User: A histidine on a helix of LigA, from Nocardioidaceae, lies against two helices of a 66-residue minibinder. How is the rest of this interface arranged?

The target is: MMPETWHAEIAQPSERWIWVPSSGDLDAAGAERWVEDVLASLRDTWDGEWTDEVDPEARALLAHHLADDLHPGTLASMLHWPLPAPVVSRVRVVLGGGEPTSAEEWRQEGFDVDEYAGAALGPGLRCLASKTGELDGETVEFLTGIFVFSTQEISVMVVVEAGAPEIFGLTIADMPLFLAELEVVRPDGTPFSAEPVPGMPSDPFDVWEDSSFV

The starting binder is: MTWKDVVKFSIAYFILIWFFRRGNTDVDYILDEIVDNGFLDPSDVTDEFKEKVKNFRDAYVFFRNR

Predicted starting complex, target first:
């Protein structure tokens, strides 16, 4: 086991984002304090719109996201809380295995794949999918998405976890500002920088000019 | 960690919360629904995974009731 690790940094997190501490960084008292501190901030942010009915569900959601991660390997975890309602999007920065997944492979799994430019991490792919489930006799639609930034050896995946279309859409709309400031630092202290994705279908945007997104 | 695992468990996570908010905390029932919809394979639902989901449920319920 090595003491030096990859880590993620954002210079100026916006007020719409709640950083989730790593599950191992807090004892039980610290976890409870974090949950109550975030709740107090949410009540202040949504003054006049935050109801007593929302409060216990929001508390449970915060505690849920602070609990042991079902996906260890997360470098950073954040909640996007765009409404005075107990519904959030979780965004994670996750390291993946070395060889890049091709656009064709993503599309075979039902993703809508586009080139993505403007991230501090470099050029990438935006992979989005709509899914439908039959849950307790209800048809439930939800969206899932990943922004992928790769070298030949490693990928940084910025995951917008599955969510209801309304909330997911609000989070996707805010992702450009988030990605413009997200940096990932290698164990040796140097910044991660993605390589161009060879063989990607052209973004229609690219046919309008000298397509230089360097 | 693979992107397939990331997506798979992101969806499972969403569905768990969907049920919890409706008052259904029966982990075995919920995991069966997830598998029946094709969002997890049966081989993904190990005893170890079930224990993680139960701990997750317990934290959710504890804080909701405070």
């Amino acid at each position: 086991m090595m003491p030096e690790t990859w880590h993620a940094e954002i210079a100026q997190p916006s007020e719409r984002w709640i950083w989730v501490p790593s599950s191992g960084d807090l004892d039980a008292a610290g976890a409870e304090r974090w949950v109550e501190d975030v709740l107090a901030s949410l009540r202040d942010t949504w003054d006049g719109e935050w109801t007593d009915e929302v409060d216990p569900e929001a508390r449970a959601l915060l505690a849920h996201h602070l609990a042991d991660d079902l996906h260890p390997g997360t470098l950073a975890s954040m909640l996007h809380w765009p409404l005075p309602a107990p519904v959030v999007s979780r965004v994670r920065v996750v390291l993946g295995g070395g060889e890049p997944t091709s656009a064709e492979e993503w599309r075979q799994e039902g993703f809508d794949v586009d080139e993505y430019a403007g991230a501090a991490l470099g050029p990438g792919l935006r992979c989005l999918a709509s899914k439908t489930g039959e849950l307790d006799g209800e048809t439930v639609e939800f969206l899932t998405g990943i922004f992928v930034f790769s070298t030949q050896e490693i990928s940084v995946m910025v995951v917008v976890e599955a969510g209801a279309p309304e909330i997911f859409g609000l989070t996707i709309a805010d992702m450009p500002l988030f990605l413009a400031e997200l940096e990932v630092v290698r164990p040796d202290g140097t910044p991660f920088s993605a390589e161009p994705v060879p063989g990607m279908p052209s973004d229609p945007f690219d046919v309008w000019e000298d397509s230089s997104f360097v | 960690m693979t992107w397939k695992d990331v997506v798979k468990f992101s969806i499972a996570y969403f569905i768990l919360i969907w049920f919890f908010r409706r008052g259904n905390t029966d982990v075995d029932y919920i995991l069966d629904e997830i598998v029946d919809n094709g969002f997890l394979d049966p081989s993904d639902v190990t005893d170890e995974f079930k224990e993680k989901v139960k701990n997750f449920r317990d934290a959710y319920v504890f804080f909701r009731n405070r």

Advisor: That histidine is the target's His64. The binder's first helix runs past it and also reaches LigA's strands and the loop around Leu135. The second helix meets the same loop, while the third lies along the target's helices. All structures and binding outcomes here are computed predictions, not measurements.

User: What does N37Y do in the binder's second helix?

Advisor: It ranks worse than the start. The binder's Asn37 rests on the target's Gly133 and hydrogen-bonds to the backbone of Glu134. Tyrosine touches both but makes no such bond, and the binder's Glu33 loses its bond to the target's Asp136 backbone. A compact amide probably fits this loop better than a ring.

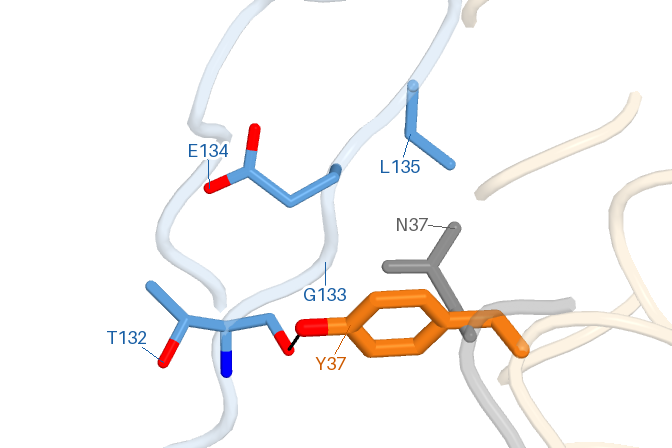
N37Y, with the old side chain gray, the new one orange, and target residues including Gly133 and Glu134 blue. Throughout, dashed lines are the polar contacts of just the one model drawn; the text follows the consensus of the predictions, so the two can differ.

User: And F39S, in the loop after that helix?

Advisor: The predicted loss is large. The binder's Phe39 covers the target's Gly133 and Phe142, whereas serine finds no lasting contact. Two hydrogen bonds to the target's backbone also disappear, and new contacts near the binder's N-terminus apparently cannot compensate. The ring likely helps seat this side of the binder.

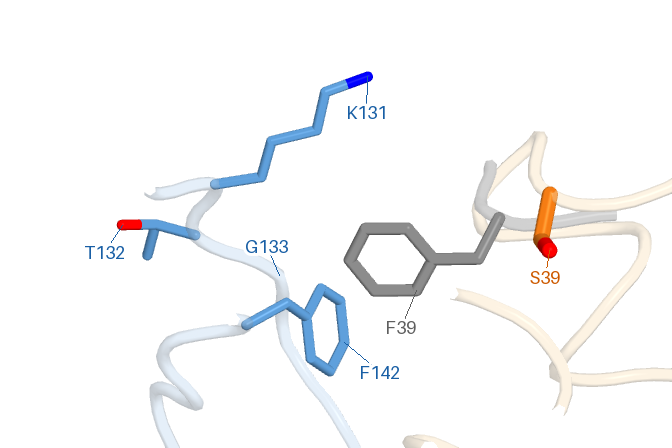
F39S beside the target's Lys131, Gly133 and Phe142.

User: How does W18N fare in the first helix?

Advisor: It is predicted to bind far worse. The binder's Trp18 spreads across the target's Leu135, Asp136, Glu138 and Val140, and asparagine holds none of them. A short polar side chain seems unable to cover this loop.

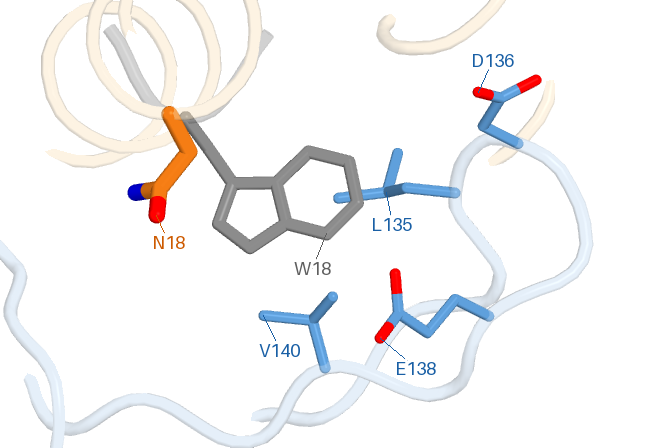
W18N with the target's Leu135, Asp136, Glu138 and Val140.

User: What about I11D together with E33Q?

Advisor: This variant ranks worse. In the first helix, Asp11 keeps isoleucine's contacts with the target's Lys131 and Phe142 and adds a salt bridge to the lysine. In the second, Gln33 preserves the bond to the target's Asp136 backbone. Stripping water from a carboxylate beside Phe142 may cost more than the bridge returns, but neither substitution is tested alone.

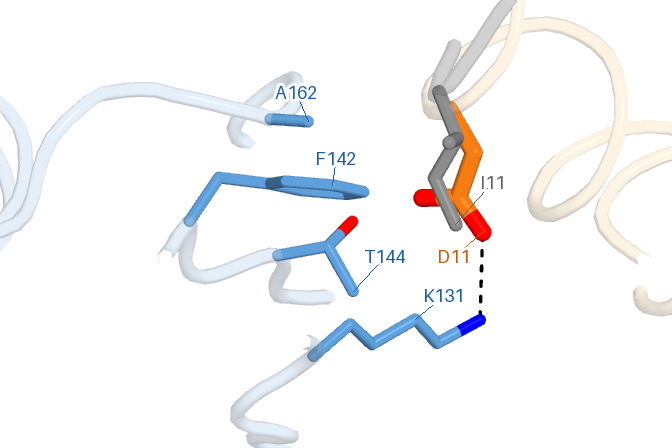
I11D near the target's Lys131 and Phe142.

User: What happens with F14D, also in the first helix?

Advisor: It is predicted to destabilize the complex, so the start remains the working design. The binder's Phe14 nestles among the target's Val140, Phe142, Ala162 and Gly163. Aspartate retains only Phe142 and sits near the target's Glu161. Lost nonpolar packing and repulsion between the acids probably both contribute.

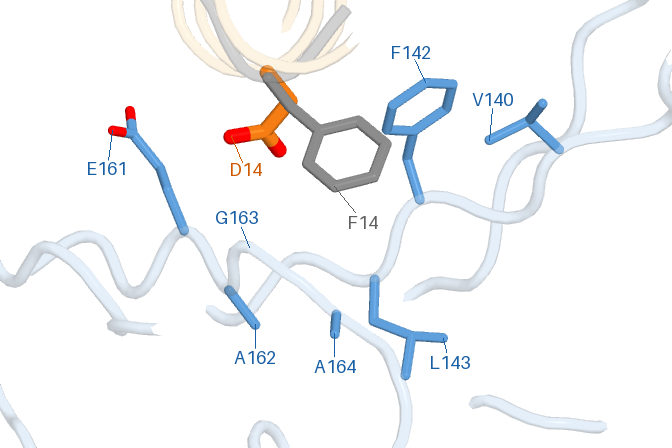
F14D among the target's Val140, Phe142, Glu161, Ala162 and Gly163.

User: How do M1V and F62Y do as a pair?

Advisor: They bring a predicted gain, and both enter the working design. At the binder's N-terminus, valine keeps methionine's contact with the target's Pro72 and trades His71 for Val94. In the third helix, Phe62 has no stable partner, but Tyr62 leans on the target's Glu32 and hydrogen-bonds to it, as its added hydroxyl allows. The binder's Arg66 also gains a salt bridge to the target's Glu36. Either substitution, or both, could be responsible.

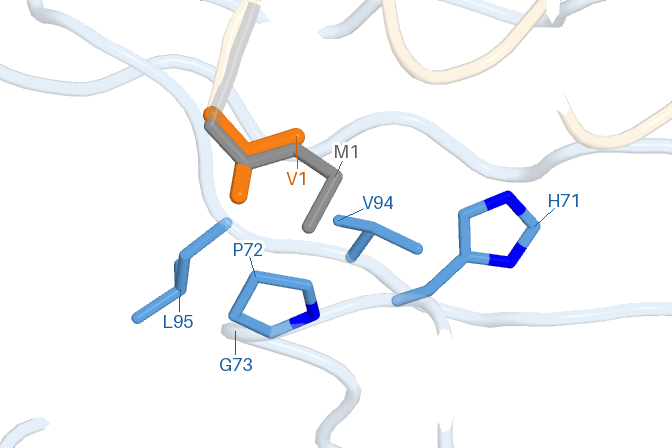
M1V beside the target's His71, Pro72 and Val94.

User: Back in the second helix, what does N37H do?

Advisor: It ranks worse than the working design. Histidine keeps asparagine's contact with the target's Gly133 and its bond to the Glu134 backbone, so the local contacts do not explain the result. As with tyrosine, though, the binder's Glu33 loses its bond to the target's Asp136, suggesting that a ring here disturbs the neighboring fit.

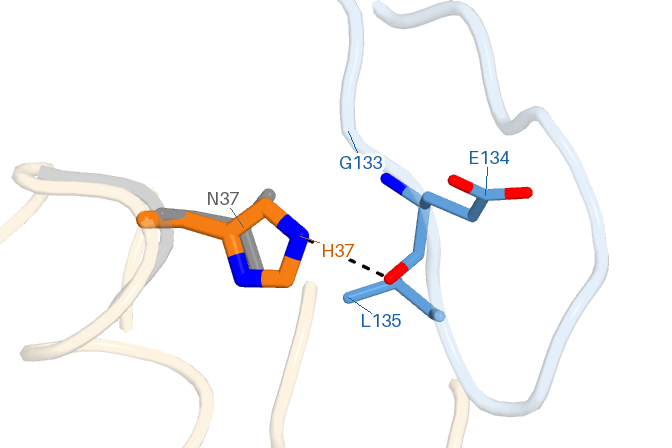
N37H against the target's Gly133, Glu134 and Leu135.

User: And if R21L accompanies N37H?

Advisor: That variant is predicted to bind far worse. In the first helix, Arg21 forms a salt bridge with the target's Glu57 and a hydrogen bond to the Pro86 backbone. Leucine still touches Glu57 but can make neither interaction. The binder's His37 keeps its backbone bond while shifting from the target's Gly133 to Glu134. Since N37H alone costs less, removing the arginine probably adds to the loss.

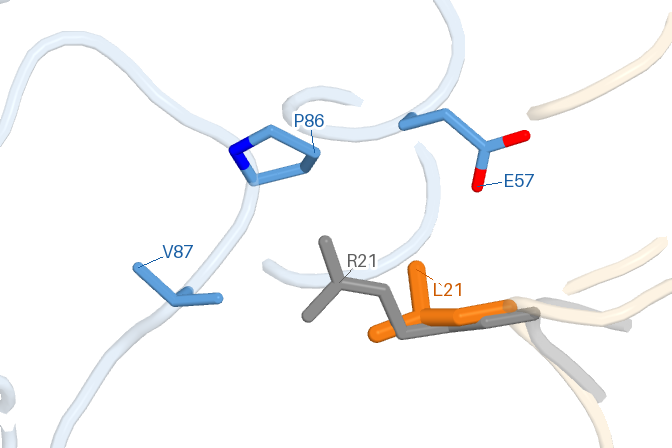
R21L with the target's Glu57, Pro86 and Val87.

User: What about reversing a charge with D5K?

Advisor: The ranking is essentially unchanged, and aspartate stays. Early in the first helix, Asp5 only grazes the target's His71, and lysine has no persistent partner. The position seems too peripheral for its charge to matter much.

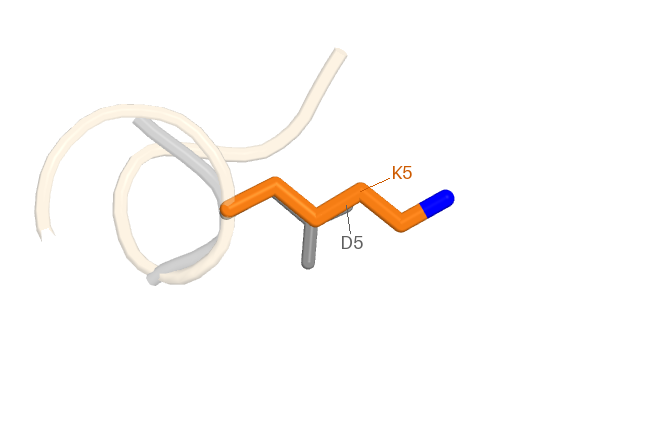
D5K, with no target residue near enough to be drawn.

User: How does F56I fare in the third helix?

Advisor: It is predicted to stabilize the complex and joins the working design. The binder's Phe56 lies against the target's His64, Ala67, Asp68 and Leu70. Isoleucine keeps the first three, with Leu70 a less consistent partner. No new contact accounts for the gain, though the smaller, branched side chain may sit more comfortably against the target's helix.

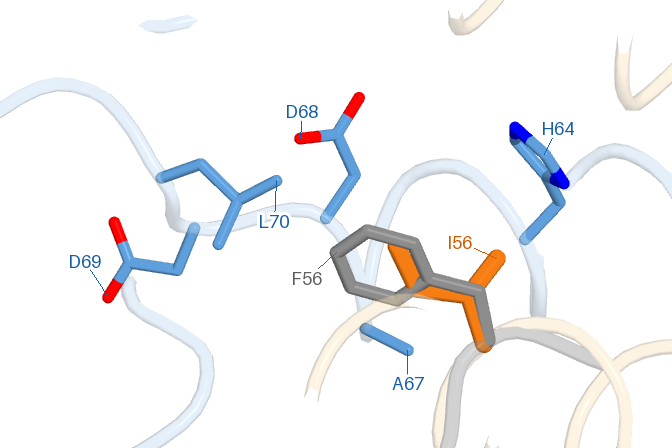
F56I alongside the target's His64, Ala67, Asp68 and Leu70.

User: What does Y13S do in the first helix?

Advisor: It ranks better and is carried forward. The binder's Tyr13 hydrogen-bonds to the target's His64 and His65 in the starting complex, but in the working design it merely rests on Asp68. Serine forms hydrogen bonds with both His64 and Asp68, and the binder's Val6 picks up the target's Val94. A hydroxyl close to the backbone seems better placed for this polar patch.

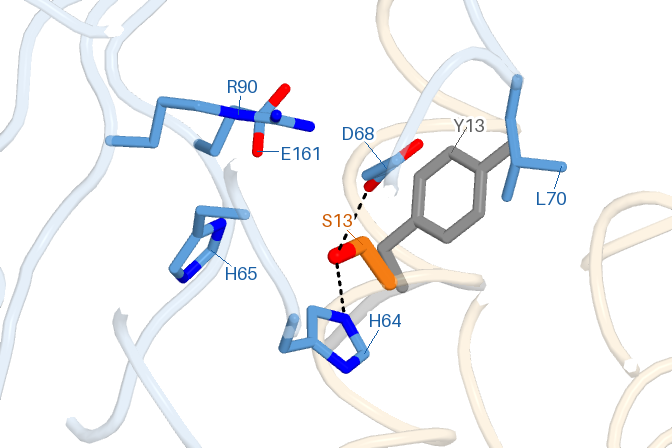
Y13S near the target's His64, His65 and Asp68.

User: And W3F with F9A, both in that helix?

Advisor: Predicted binding stays about the same, so neither is kept. Like Trp3, the binder's Phe3 touches the target's Thr101, Trp106 and Glu109, but it gives up Phe111 and the hydrogen bond to Thr101. Ala9 retains the contact Phe9 makes with the target's His71 and adds Leu70. A new salt bridge from the binder's Lys4 to the target's Glu109 may offset the losses.

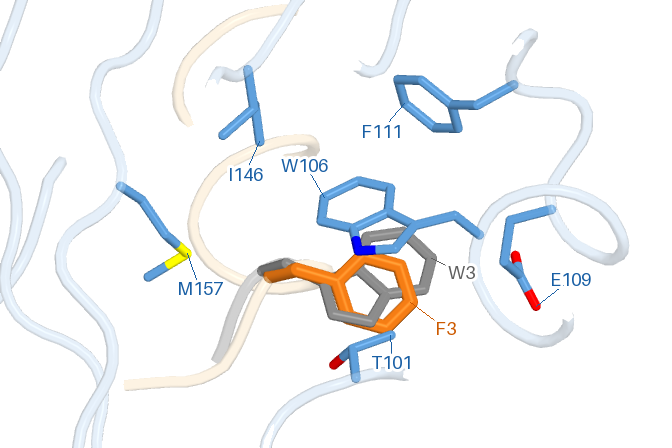
W3F, from the paired variant, with the target's Thr101, Trp106, Glu109 and Phe111.

User: What does W3F do alone?

Advisor: It too ranks about level, and tryptophan stays. The same hydrogen bond and ring contact go, the Lys4 salt bridge appears again, and the binder's Val7 now reaches the target's Phe111. A smaller aromatic ring appears adequate here. Comparing the two variants also suggests that the binder's Phe9 ring contributes little, at least alongside Phe3.

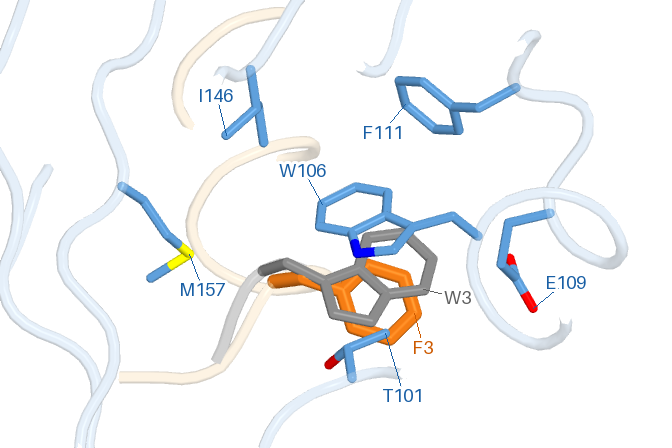
W3F alone, with the target's Thr101, Trp106, Glu109 and Phe111.

User: How about F49Y in the third helix?

Advisor: There is no clear predicted gain or loss, and the working design is unchanged. Either ring rests on the target's Leu70, and the added hydroxyl finds no bonding partner on LigA. The binder's Ser13 loses its bond to the target's His64, and Leu16 its contact there, without an evident cost.

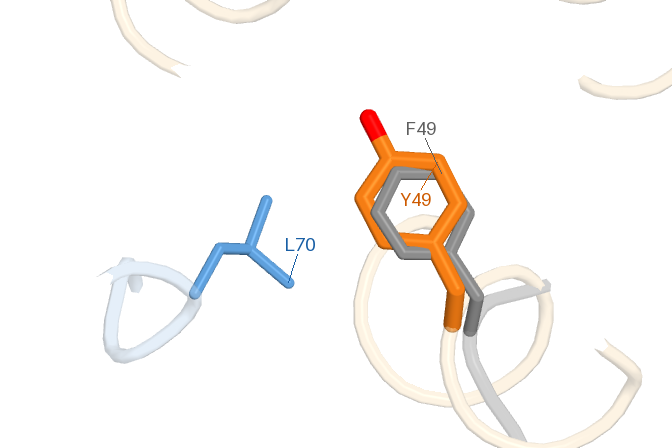
F49Y next to the target's Leu70.

User: What happens with W18Y in the first helix?

Advisor: It is predicted to bind about equally well, and is not adopted. Tyrosine still covers the target's Leu135 and Val140, lets go of Asp136, and hydrogen-bonds to Glu138, which loses its salt bridge with the binder's Arg22. Set beside W18N, this suggests that the position needs a broad ring, though not necessarily tryptophan's.

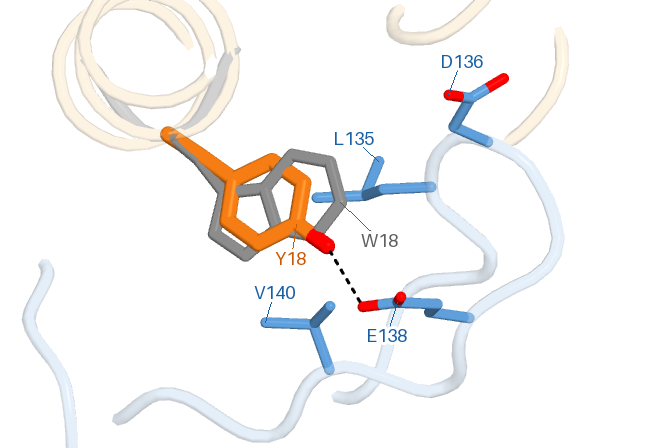
W18Y with the target's Leu135, Asp136, Glu138 and Val140.

User: Which design ranks best overall?

Advisor: The one carrying M1V, Y13S, F56I and F62Y. It ranks far better than the start, and its interface is modelled with confidence.

Its sequence is: VTWKDVVKFSIASFILIWFFRRGNTDVDYILDEIVDNGFLDPSDVTDEFKEKVKNIRDAYVYFRNR

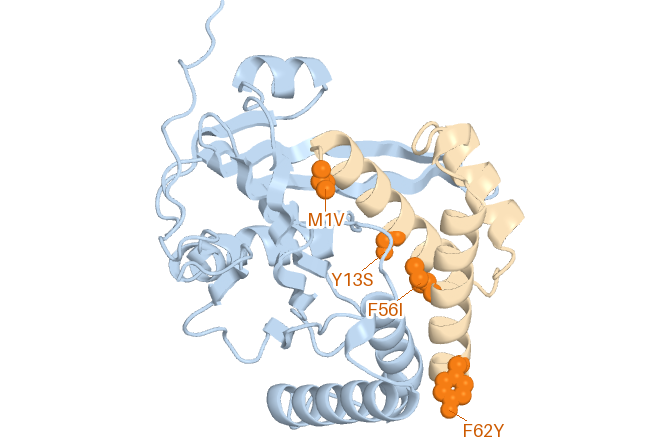
The whole final complex, with the target pale blue, the binder pale orange, and side chains that differ from the start as orange spheres.

User: So what does this target want from a binder?

Advisor: The predictions favor aromatic side chains at binder positions 14, 18 and 39, covering the target's surface from Gly133 to Phe142, with tryptophan or tyrosine serving at 18. They also favor well-placed polar groups: asparagine at 37 for the target's Glu134 backbone, serine at 13 for His64 and Asp68, and probably arginine at 21 for Glu57 and Pro86. Isoleucine is preferred to phenylalanine at 56, while valine at 1 and tyrosine at 62 are supported only as a pair. Positions 3, 5, 9 and 49 tolerate the substitutions tried.

What the predictions disfavor is a small polar residue at binder position 18 or 39, a ring at 37, and an acid beside the target's Phe142, at position 14 and possibly at 11.